# Editing a minibinder against a NodB homology domain

The target is the NodB homology domain-containing protein from *Niabella soli*.

Target sequence: MYHNIAPEKDFNTVSLSDFEAQMKYISEHFNPVAADEYIAEIDGANKKRYITVTFDDAYVCLRELVLPIIKKYKVPLIIFVPTHHVGNYNTWDGGAHKTTIMTWEEIKELDQEPLITFGSHGYDHVSFGHITAAVKEKEFRQSKEDLEHQLGKKTEFFAYPFGQLEHREKRDVGYLKKNGYKAAFTTNWSRNNSSANIYALNRIDILPDTGVAGFIDILTRRFQPKFYKQIAKNIVHRLKLK

Starting binder: MTEKEQRRLEYIIHIILSLIVIVIFRYMRRKRVRRGEHDSETDELDGEIKINKDIVEESLYDLIFN

Here is the predicted structure of the unmutated complex.
Amino acid sequence: MYHNIAPEKDFNTVSLSDFEAQMKYISEHFNPVAADEYIAEIDGANKKRYITVTFDDAYVCLRELVLPIIKKYKVPLIIFVPTHHVGNYNTWDGGAHKTTIMTWEEIKELDQEPLITFGSHGYDHVSFGHITAAVKEKEFRQSKEDLEHQLGKKTEFFAYPFGQLEHREKRDVGYLKKNGYKAAFTTNWSRNNSSANIYALNRIDILPDTGVAGFIDILTRRFQPKFYKQIAKNIVHRLKLK
Amino acid sequence: MTEKEQRRLEYIIHIILSLIVIVIFRYMRRKRVRRGEHDSETDELDGEIKINKDIVEESLYDLIFN
């Protein structure tokens, strides 16, 4: 899971050189696949060394900096779009680190690339843990309709804004199914997924400070303290013992 | 410690932690089932149980044969 790419690392921004080295590494040592193939083979994905690359927020870097790199290494990716904020910036981040989101014209141009798929990142980029049922229904429905109207193809995948357990509810799976989504992604930190969590798929966040060595360590080292830290956080949240 | 000894210790820690997770999540799952709660949260607990079972099996294999 990535957000922004630029020549120099910054807030939510992986450096271009790190990103290229990371894409080169997975092209050489893993099987990068599109999100639909990853999901279709979910219970065998680890044995096949499948990786699906995801970007949140649809920032302008995707067309200018990311696309040439993924074409060079033949890495498919999915981009999750907060449809109300297309052509604007990440207003939910408080304004200190403005990052421009692609326009619909830029999204349509990028959608012509065979390596690119788009999914919903909700309508207004809000936490799904703290909204009414009516707002929640609109967030799932309107975002899917916006993408399908603009791109002329089905939108099948969703990623929760903020994506941790406190930013989603168990009833959300019903809304996802009702609105025709086939899978949903979270930010729950794990390398592993199965058909049992197809509407709550885990992702590894790639941070500005992850680097190439950290990226390789995440993919290859068996013991990952972050995996157990994530589980402990989730246990506390489920037990409401904060 | 050598790099080999450090890896073996990490496999053991991984097994122990994942076994603890399996016990906790089986308990939480059992409580939900007794309350008649067969929902997406129960499915997620089942997913976490399976992930941790796979970790134990893979780490145990590596500990024994490597």
């Amino acid at each position: 899971m990535y957000h922004n790419i630029a020549p120099e690392k910054d807030f939510n921004t992986v450096s271009l050189s790190d990103f290229e080295a990371q894409m080169k590494y997975i092209s050489e040592h893993f099987n990068p696949v599109a999100a639909d193939e990853y999901i279709a083979e979910i219970d065998g994905a680890n044995k096949k060394r499948y990786i699906t690359v995801t970007f949140d927020d649809a920032y302008v870097c995707l067309r200018e900096l990311v696309l040439p790199i993924i074409k060079k290494y033949k890495v498919p990716l999915i981009i999750f779009v907060p449809t109300h904020h297309v052509g604007n910036y990440n207003t939910w981040d408080g304004g200190a680190h403005k990052t421009t989101i692609m326009t619909w014209e830029e999204i349509k141009e990028l959608d012509q690339e065979p390596l690119i798929t788009f999914g919903s990142h909700g309508y207004d980029h809000v936490s799904f843990g703290h909204i009414t049922a009516a707002v929640k229904e609109k967030e799932f429905r309107q975002s899917k309709e916006d993408l399908e109207h603009q791109l002329g193809k089905k939108t099948e995948f969703f990623a929760y804004p903020f994506g941790q357990l406190e930013h989603r509810e168990k009833r959300d799976v019903g809304y996802l199914k009702k609105n025709g989504y086939k899978a949903a992604f979270t930010t729950n930190w794990s390398r592993n997924n199965s058909s049992a969590n197809i509407y709550a798929l885990n992702r590894i966040d790639i941070l500005p400070d992850t680097g190439v060595a950290g990226f390789i360590d995440i993919l290859t080292r068996r013991f990952q303290p972050k995996f157990y830290k994530q589980i402990a956080k989730n246990i506390v949240h489920r037990l409401k013992l904060k | 410690m050598t790099e080999k000894e450090q890896r073996r210790l990490e496999y053991i820690i991984h097994i122990i932690l994942s076994l603890i997770v399996i016990v906790i999540f089986r308990y939480m799952r059992r409580k939900r089932v007794r309350r008649g709660e067969h929902d997406s949260e129960t499915d997620e607990l089942d997913g976490e149980i399976k992930i941790n079972k796979d970790i134990v099996e893979e780490s145990l294999y590596d500990l024994i044969f490597n």

Every structure and binding outcome described here is a computational prediction, not a measurement.

## 1. Leu17→Phe + Met28→Asp

In the binder's first helix, Leu17 rests against target Phe223 and Tyr228, and Met28 against target Arg238. Computed binding goes down sharply, and no reliable pose emerges. Phenylalanine may crowd the target's rings, or aspartate may sacrifice methionine's packing; the two effects cannot be separated.

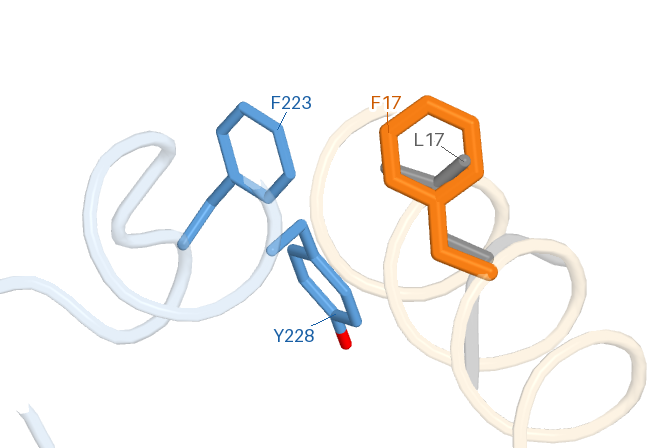
Leu17→Phe beside target Phe223 and Tyr228, with the old side chain gray, the new one orange and target residues blue. In every panel, a dashed line is a polar contact in that particular model; the discussion ignores those that don't recur across predictions.

## 2. Glu10→Asp + Ile55→Lys

Binder Glu10 forms a salt bridge with target Arg221 and touches Phe223, while Ile55, in the binder's second helix, meets target Phe227. The pair is predicted to be strongly deleterious. The mutant cannot be placed confidently, perhaps because of the shorter acid or the added positive charge near an arginine-rich surface.

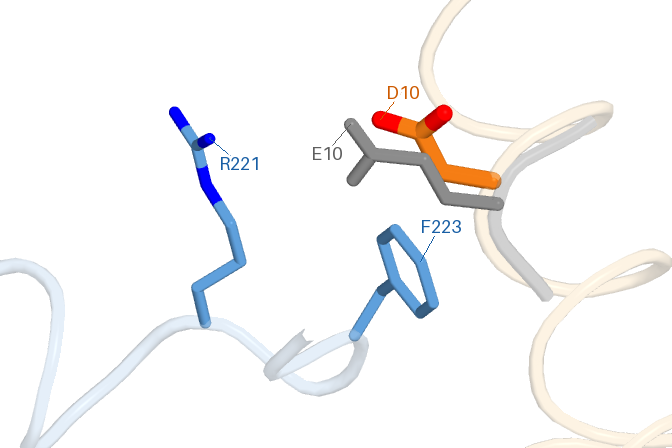
Glu10→Asp with target Arg221 and Phe223.

## 3. Glu48→Arg

Glu48, in the binder's second helix, only grazes target Asn188, Asn202, Phe227 and Ile231. Arginine is expected to hurt badly, leaving no dependable pose. Such light contacts do not explain the loss, though reversed charge or extra bulk might.

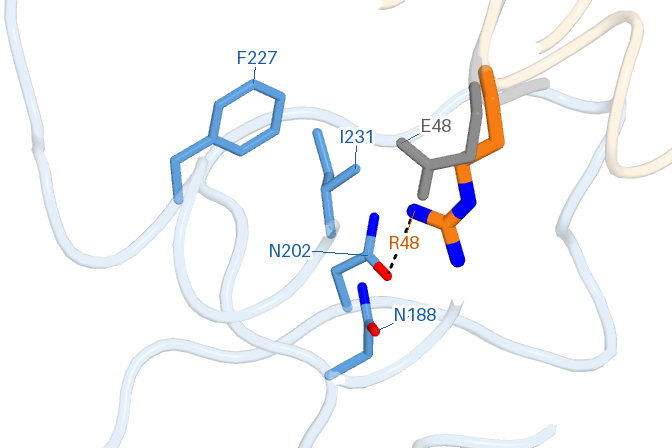
Glu48→Arg with target Asn188, Asn202, Phe227 and Ile231.

## 4. Leu17→Lys + Asn52→Asp

Binder Leu17 contacts target Phe223 and Tyr228; Asn52, on the binder's second helix, contacts target Phe227. This mutant is computed to be unfavorable. It docks differently, with Asp52 bridging to target Arg222 and Lys17 finding no lasting partner. The salt bridge may not repay the lost hydrophobic packing.

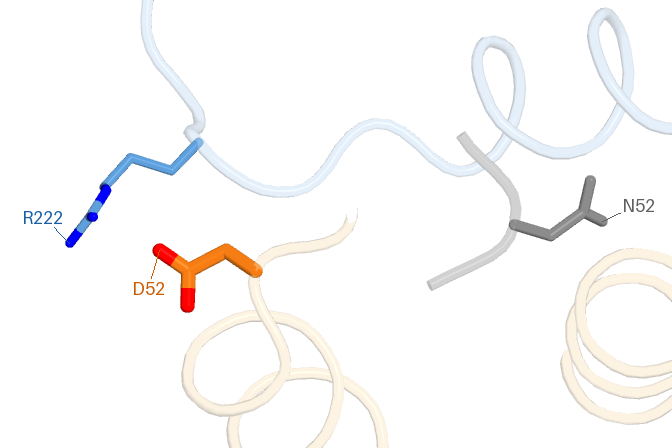
Asn52→Asp with target Arg222, the old binder overlaid on the new pose.

## 5. Glu48→Lys

Binder Glu48, which brushes target Asn188, Asn202, Phe227 and Ile231, now becomes lysine. Computed binding goes down steeply, with no trustworthy pose. Lysine and arginine fare alike, suggesting that long, positive side chains do not suit this position.

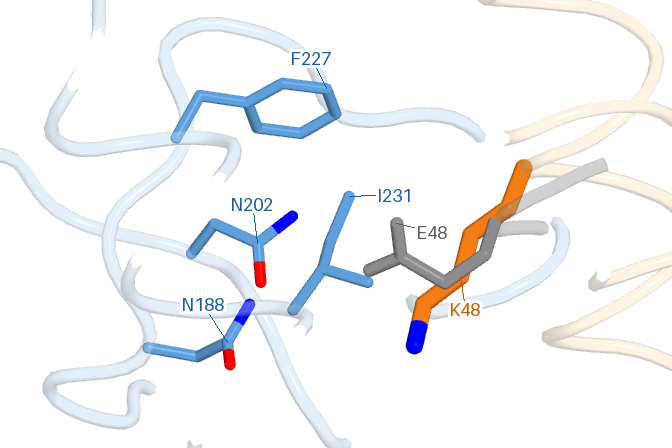
Glu48→Lys with target Asn188, Asn202, Phe227 and Ile231.

## 6. Ser18→Thr

Ser18, on the binder's first helix, hydrogen-bonds to target Tyr228. The edit is predicted to be deleterious. Threonine keeps that bond, but binder His14, Leu17 and Glu44 lose their packing against target Tyr228, Phe223 and Ala200, respectively. The added methyl group may nudge the binder out of position.

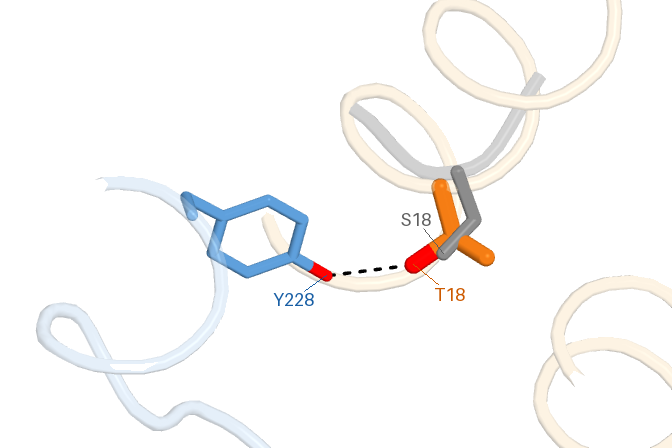
Ser18→Thr with target Tyr228.

## 7. Glu10→Ile + Ile24→Trp

Binder Glu10 pairs with target Arg221 and touches Phe223; farther along the same binder helix, Ile24 meets target Ile235. Together the edits are computed to be highly unfavorable, and the pose becomes uncertain. Either the missing charge or the bulky indole could be responsible.

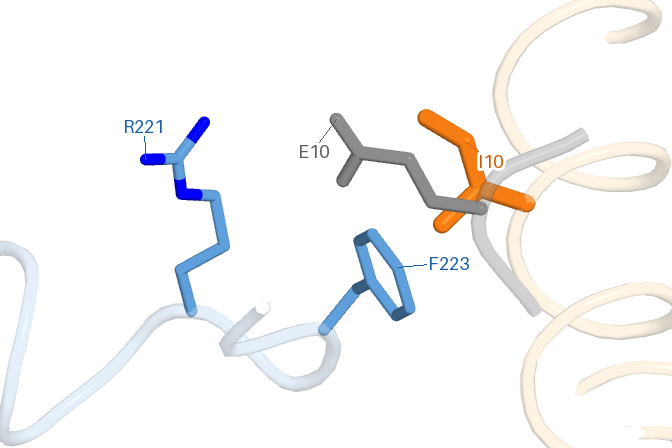
Glu10→Ile with target Arg221 and Phe223.

## 8. Leu17→Ala + Phe25→Tyr

On the binder's first helix, Leu17 lies against target Phe223 and Tyr228, and Phe25 against target Ile231 and Ile235. The mutant is predicted to be roughly neutral, so the starting design remains the running best. Ala17 retains only Tyr228, while Tyr25 keeps both isoleucines. A smaller nonpolar residue and an added ring hydroxyl seem tolerable, at least together.

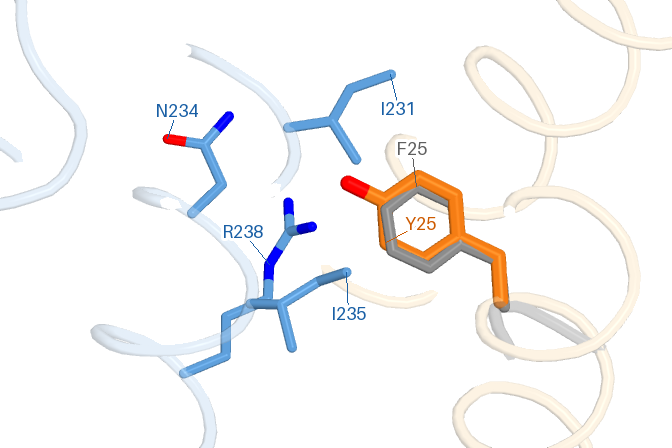
Phe25→Tyr with target Ile231, Asn234, Ile235 and Arg238.

## 9. Glu10→Asp

Binder Glu10, the partner of target Arg221 and Phe223, is shortened with no accompanying edit. Computed binding goes up, and this mutant becomes the running best. Asp10 forms a salt bridge with target Arg222, nestles against it and Phe223, and hydrogen-bonds to the Phe223 backbone. Binder Lys50 also reaches target Ser194. The shorter acid apparently fits this target loop better, which points to Ile55→Lys as the likely problem in mutant 2.

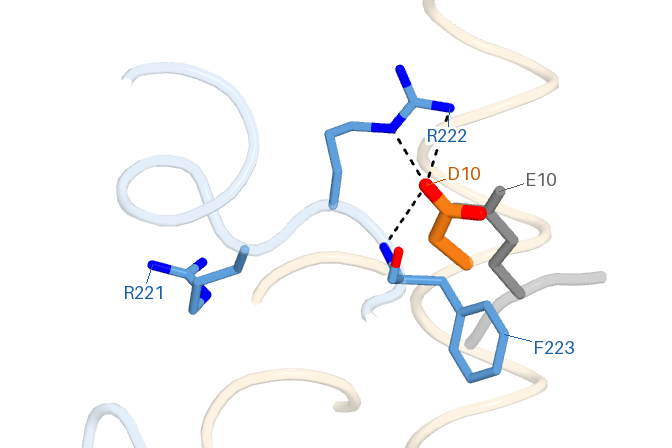
Glu10→Asp with target Arg221, Arg222 and Phe223.

## 10. Gly47→Ala + Ile55→Asn

In the binder's second helix, Gly47 hardly reaches target Ser194 and Ala196, while Ile55 leans on target Phe227. The pair is expected to help, and both edits join Asp10 in the running best. Ala47 fits against target Ala196 and Asn197, and Asn55 hydrogen-bonds to target Arg221 and Tyr228. Binder His14 and Ser59 also gain hydrogen bonds to Arg221. Filling a small gap, building a polar network, or both may explain the gain.

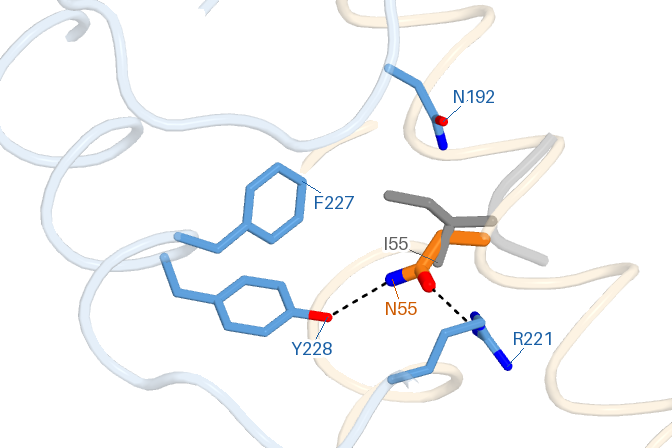
Ile55→Asn with target Asn192, Arg221, Phe227 and Tyr228.

## 11. Glu44→His

Glu44, on the binder's second helix, forms salt bridges with target Arg168 and Arg238 and touches Ala200. Histidine is predicted to be severely deleterious. It manages only a hydrogen bond to Arg238, probably because a mostly neutral ring cannot replace a carboxylate between arginines.

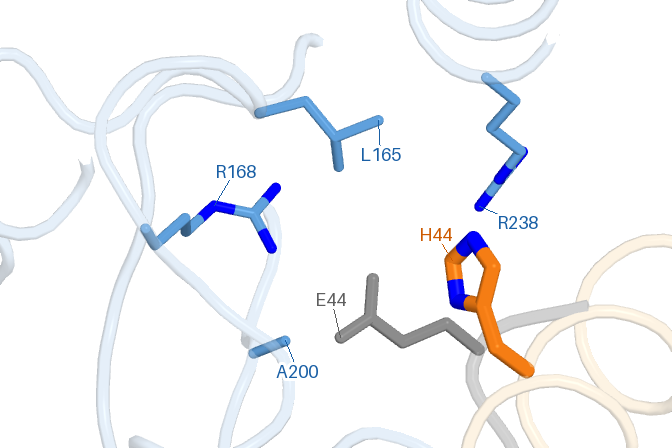
Glu44→His with target Leu165, Arg168, Ala200 and Arg238.

## 12. Ile51→Thr + Ser59→Asn

Along the binder's second helix, Ile51 sits against target Asn192 and Phe227, and Ser59 hydrogen-bonds to target Arg221. Computed binding goes far down. Thr51 keeps the same neighbors, while Asn59 trades the hydrogen bond for contact with target Arg222. Reduced hydrophobic surface or a disturbed Arg221 network could account for this.

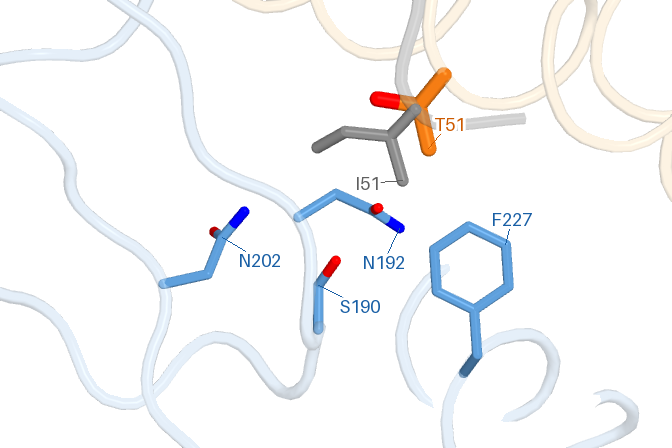
Ile51→Thr with target Ser190, Asn192, Asn202 and Phe227.

## 13. Val21→Ile

Val21, on the binder's first helix, touches target Ile231. Enlarging it is expected to hurt. Ile21 additionally reaches target Tyr228, but binder Glu48 loses a hydrogen bond to target Asn188. These contacts offer no clear explanation, although crowding is possible.

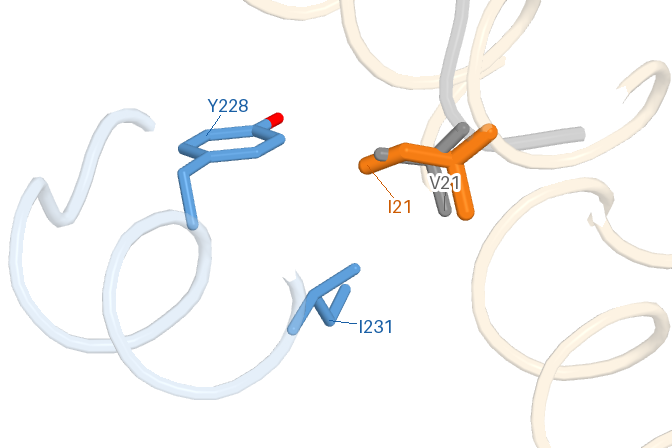
Val21→Ile with target Tyr228 and Ile231.

## 14. Asp39→Met + Asp62→Trp

Asp39, in the binder's loop, forms a salt bridge with target Lys170; Asp62, late in its second helix, does likewise with target Arg221. Replacing both is computed to be very unfavorable. Neither new residue holds a stable contact, and binder Ser40 lets go of target Lys170 and Val173. Losing charge complementarity at one or both sites is the likely cause.

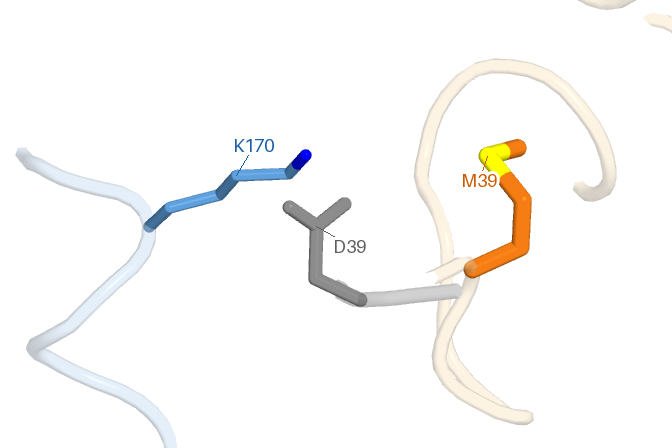
Asp39→Met with target Lys170.

## 15. Ile13→Arg + Val23→Pro

In the binder's first helix, Ile13 contacts target Phe223, whereas Val23 has no consistent target partner. The combination is predicted to be beneficial and enters the running best. Arg13 still lies against Phe223, Pro23 stays off the interface, and binder Glu48 loses its hydrogen bond to target Asn188. The contacts do not explain the gain, and proline usually disrupts helices, so neither edit offers a general rule.

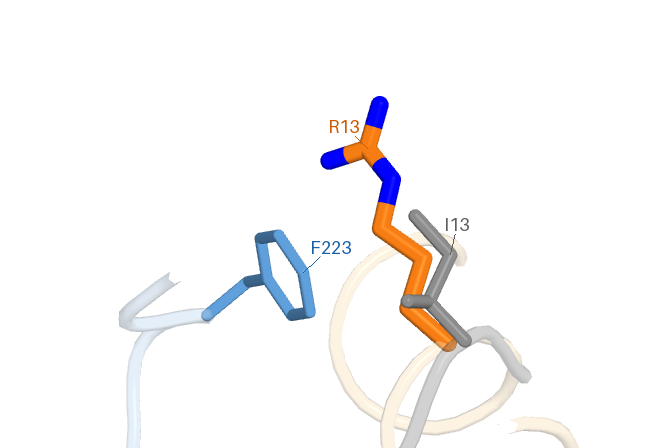
Ile13→Arg with target Phe223.

## 16. Asp10→Glu + Phe25→Leu

Binder Asp10 engages target Arg222 and Phe223, and binder Phe25 covers target Ile231 and Ile235. These edits are expected to hurt greatly. Glu10 returns to target Arg221 and gives up the backbone bond to Phe223, Leu25 reaches only Ile235, and binder Arg7 loses its hydrogen bonds to target Thr220. The result fits the earlier preference for aspartate, though losing the ring may contribute.

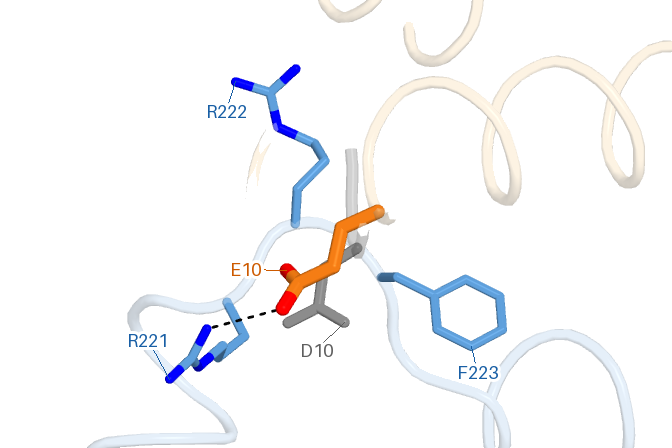
Asp10→Glu with target Arg221, Arg222 and Phe223.

## 17. Asn55→Asp

Binder Asn55 hydrogen-bonds to target Arg221 and Tyr228. With aspartate, computed binding goes down drastically, and no convincing pose remains. Although similar in shape, aspartate adds charge and lacks the amide's hydrogen-bond donor. The site may prefer a neutral polar group despite the nearby arginines.

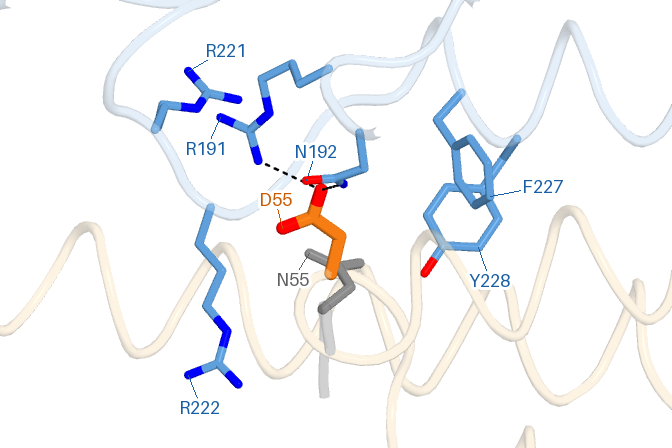
Asn55→Asp with target Arg191, Asn192, Arg221, Arg222, Phe227 and Tyr228.

## 18. Ala47→Val

Binder Ala47 tucks against target Ala196 and Asn197. Valine is computed to be strongly unfavorable, and the binder's placement is unresolved. The space beside this target loop probably admits a methyl group but not a branched side chain.

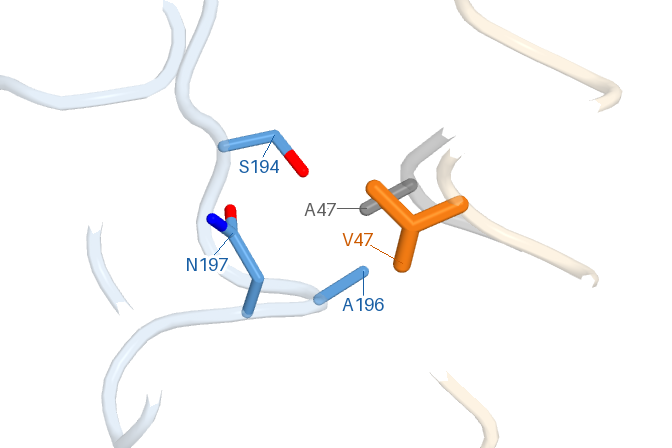
Ala47→Val with target Ser194, Ala196 and Asn197.

## What the predictions favor

The overall best is mutant 15, carrying Glu10→Asp + Ile13→Arg + Val23→Pro + Gly47→Ala + Ile55→Asn. Its computed binding is far above the start's, and its interface is modelled with confidence.

Final binder: MTEKEQRRLDYIRHIILSLIVIPIFRYMRRKRVRRGEHDSETDELDAEIKINKDNVEESLYDLIFN

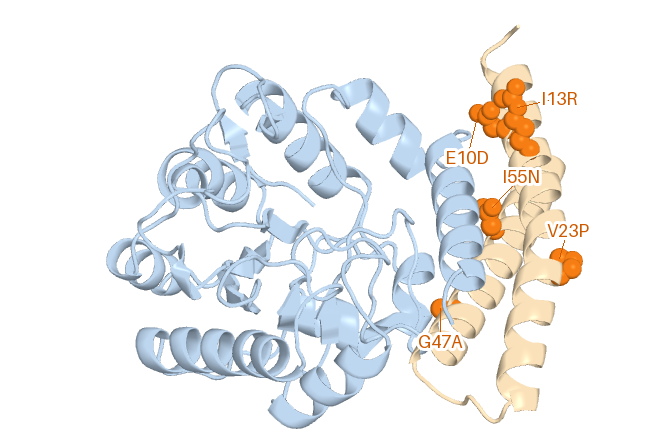
The final complex, with the target pale blue, the binder pale orange and side chains that differ from the start as orange spheres.

The predictions favor acids facing the target's basic residues: binder Asp10 at Arg222, Glu44 between Arg168 and Arg238, Asp39 at Lys170, and Glu58 and Asp62 at Arg221. They also favor neutral hydrogen bonding from binder His14, Asn55 and Ser59 around target Arg221.

Nonpolar packing completes the modelled interface. Binder Leu17 meets target Phe223 and Tyr228, though alanine is tolerated alongside Tyr25. Binder Val21, Ile24, Met28 and an aromatic residue at 25 cover the target's Ile231 and Ile235 patch, while binder Ile51 meets target Phe227 and a small Ala47 fits beside target Ala196.

On the binder, the predictions argue against positive charge at 48, either charge at 55, extra bulk at 18, 21 or 47, and removing the acids that pair with the target's arginines and lysine.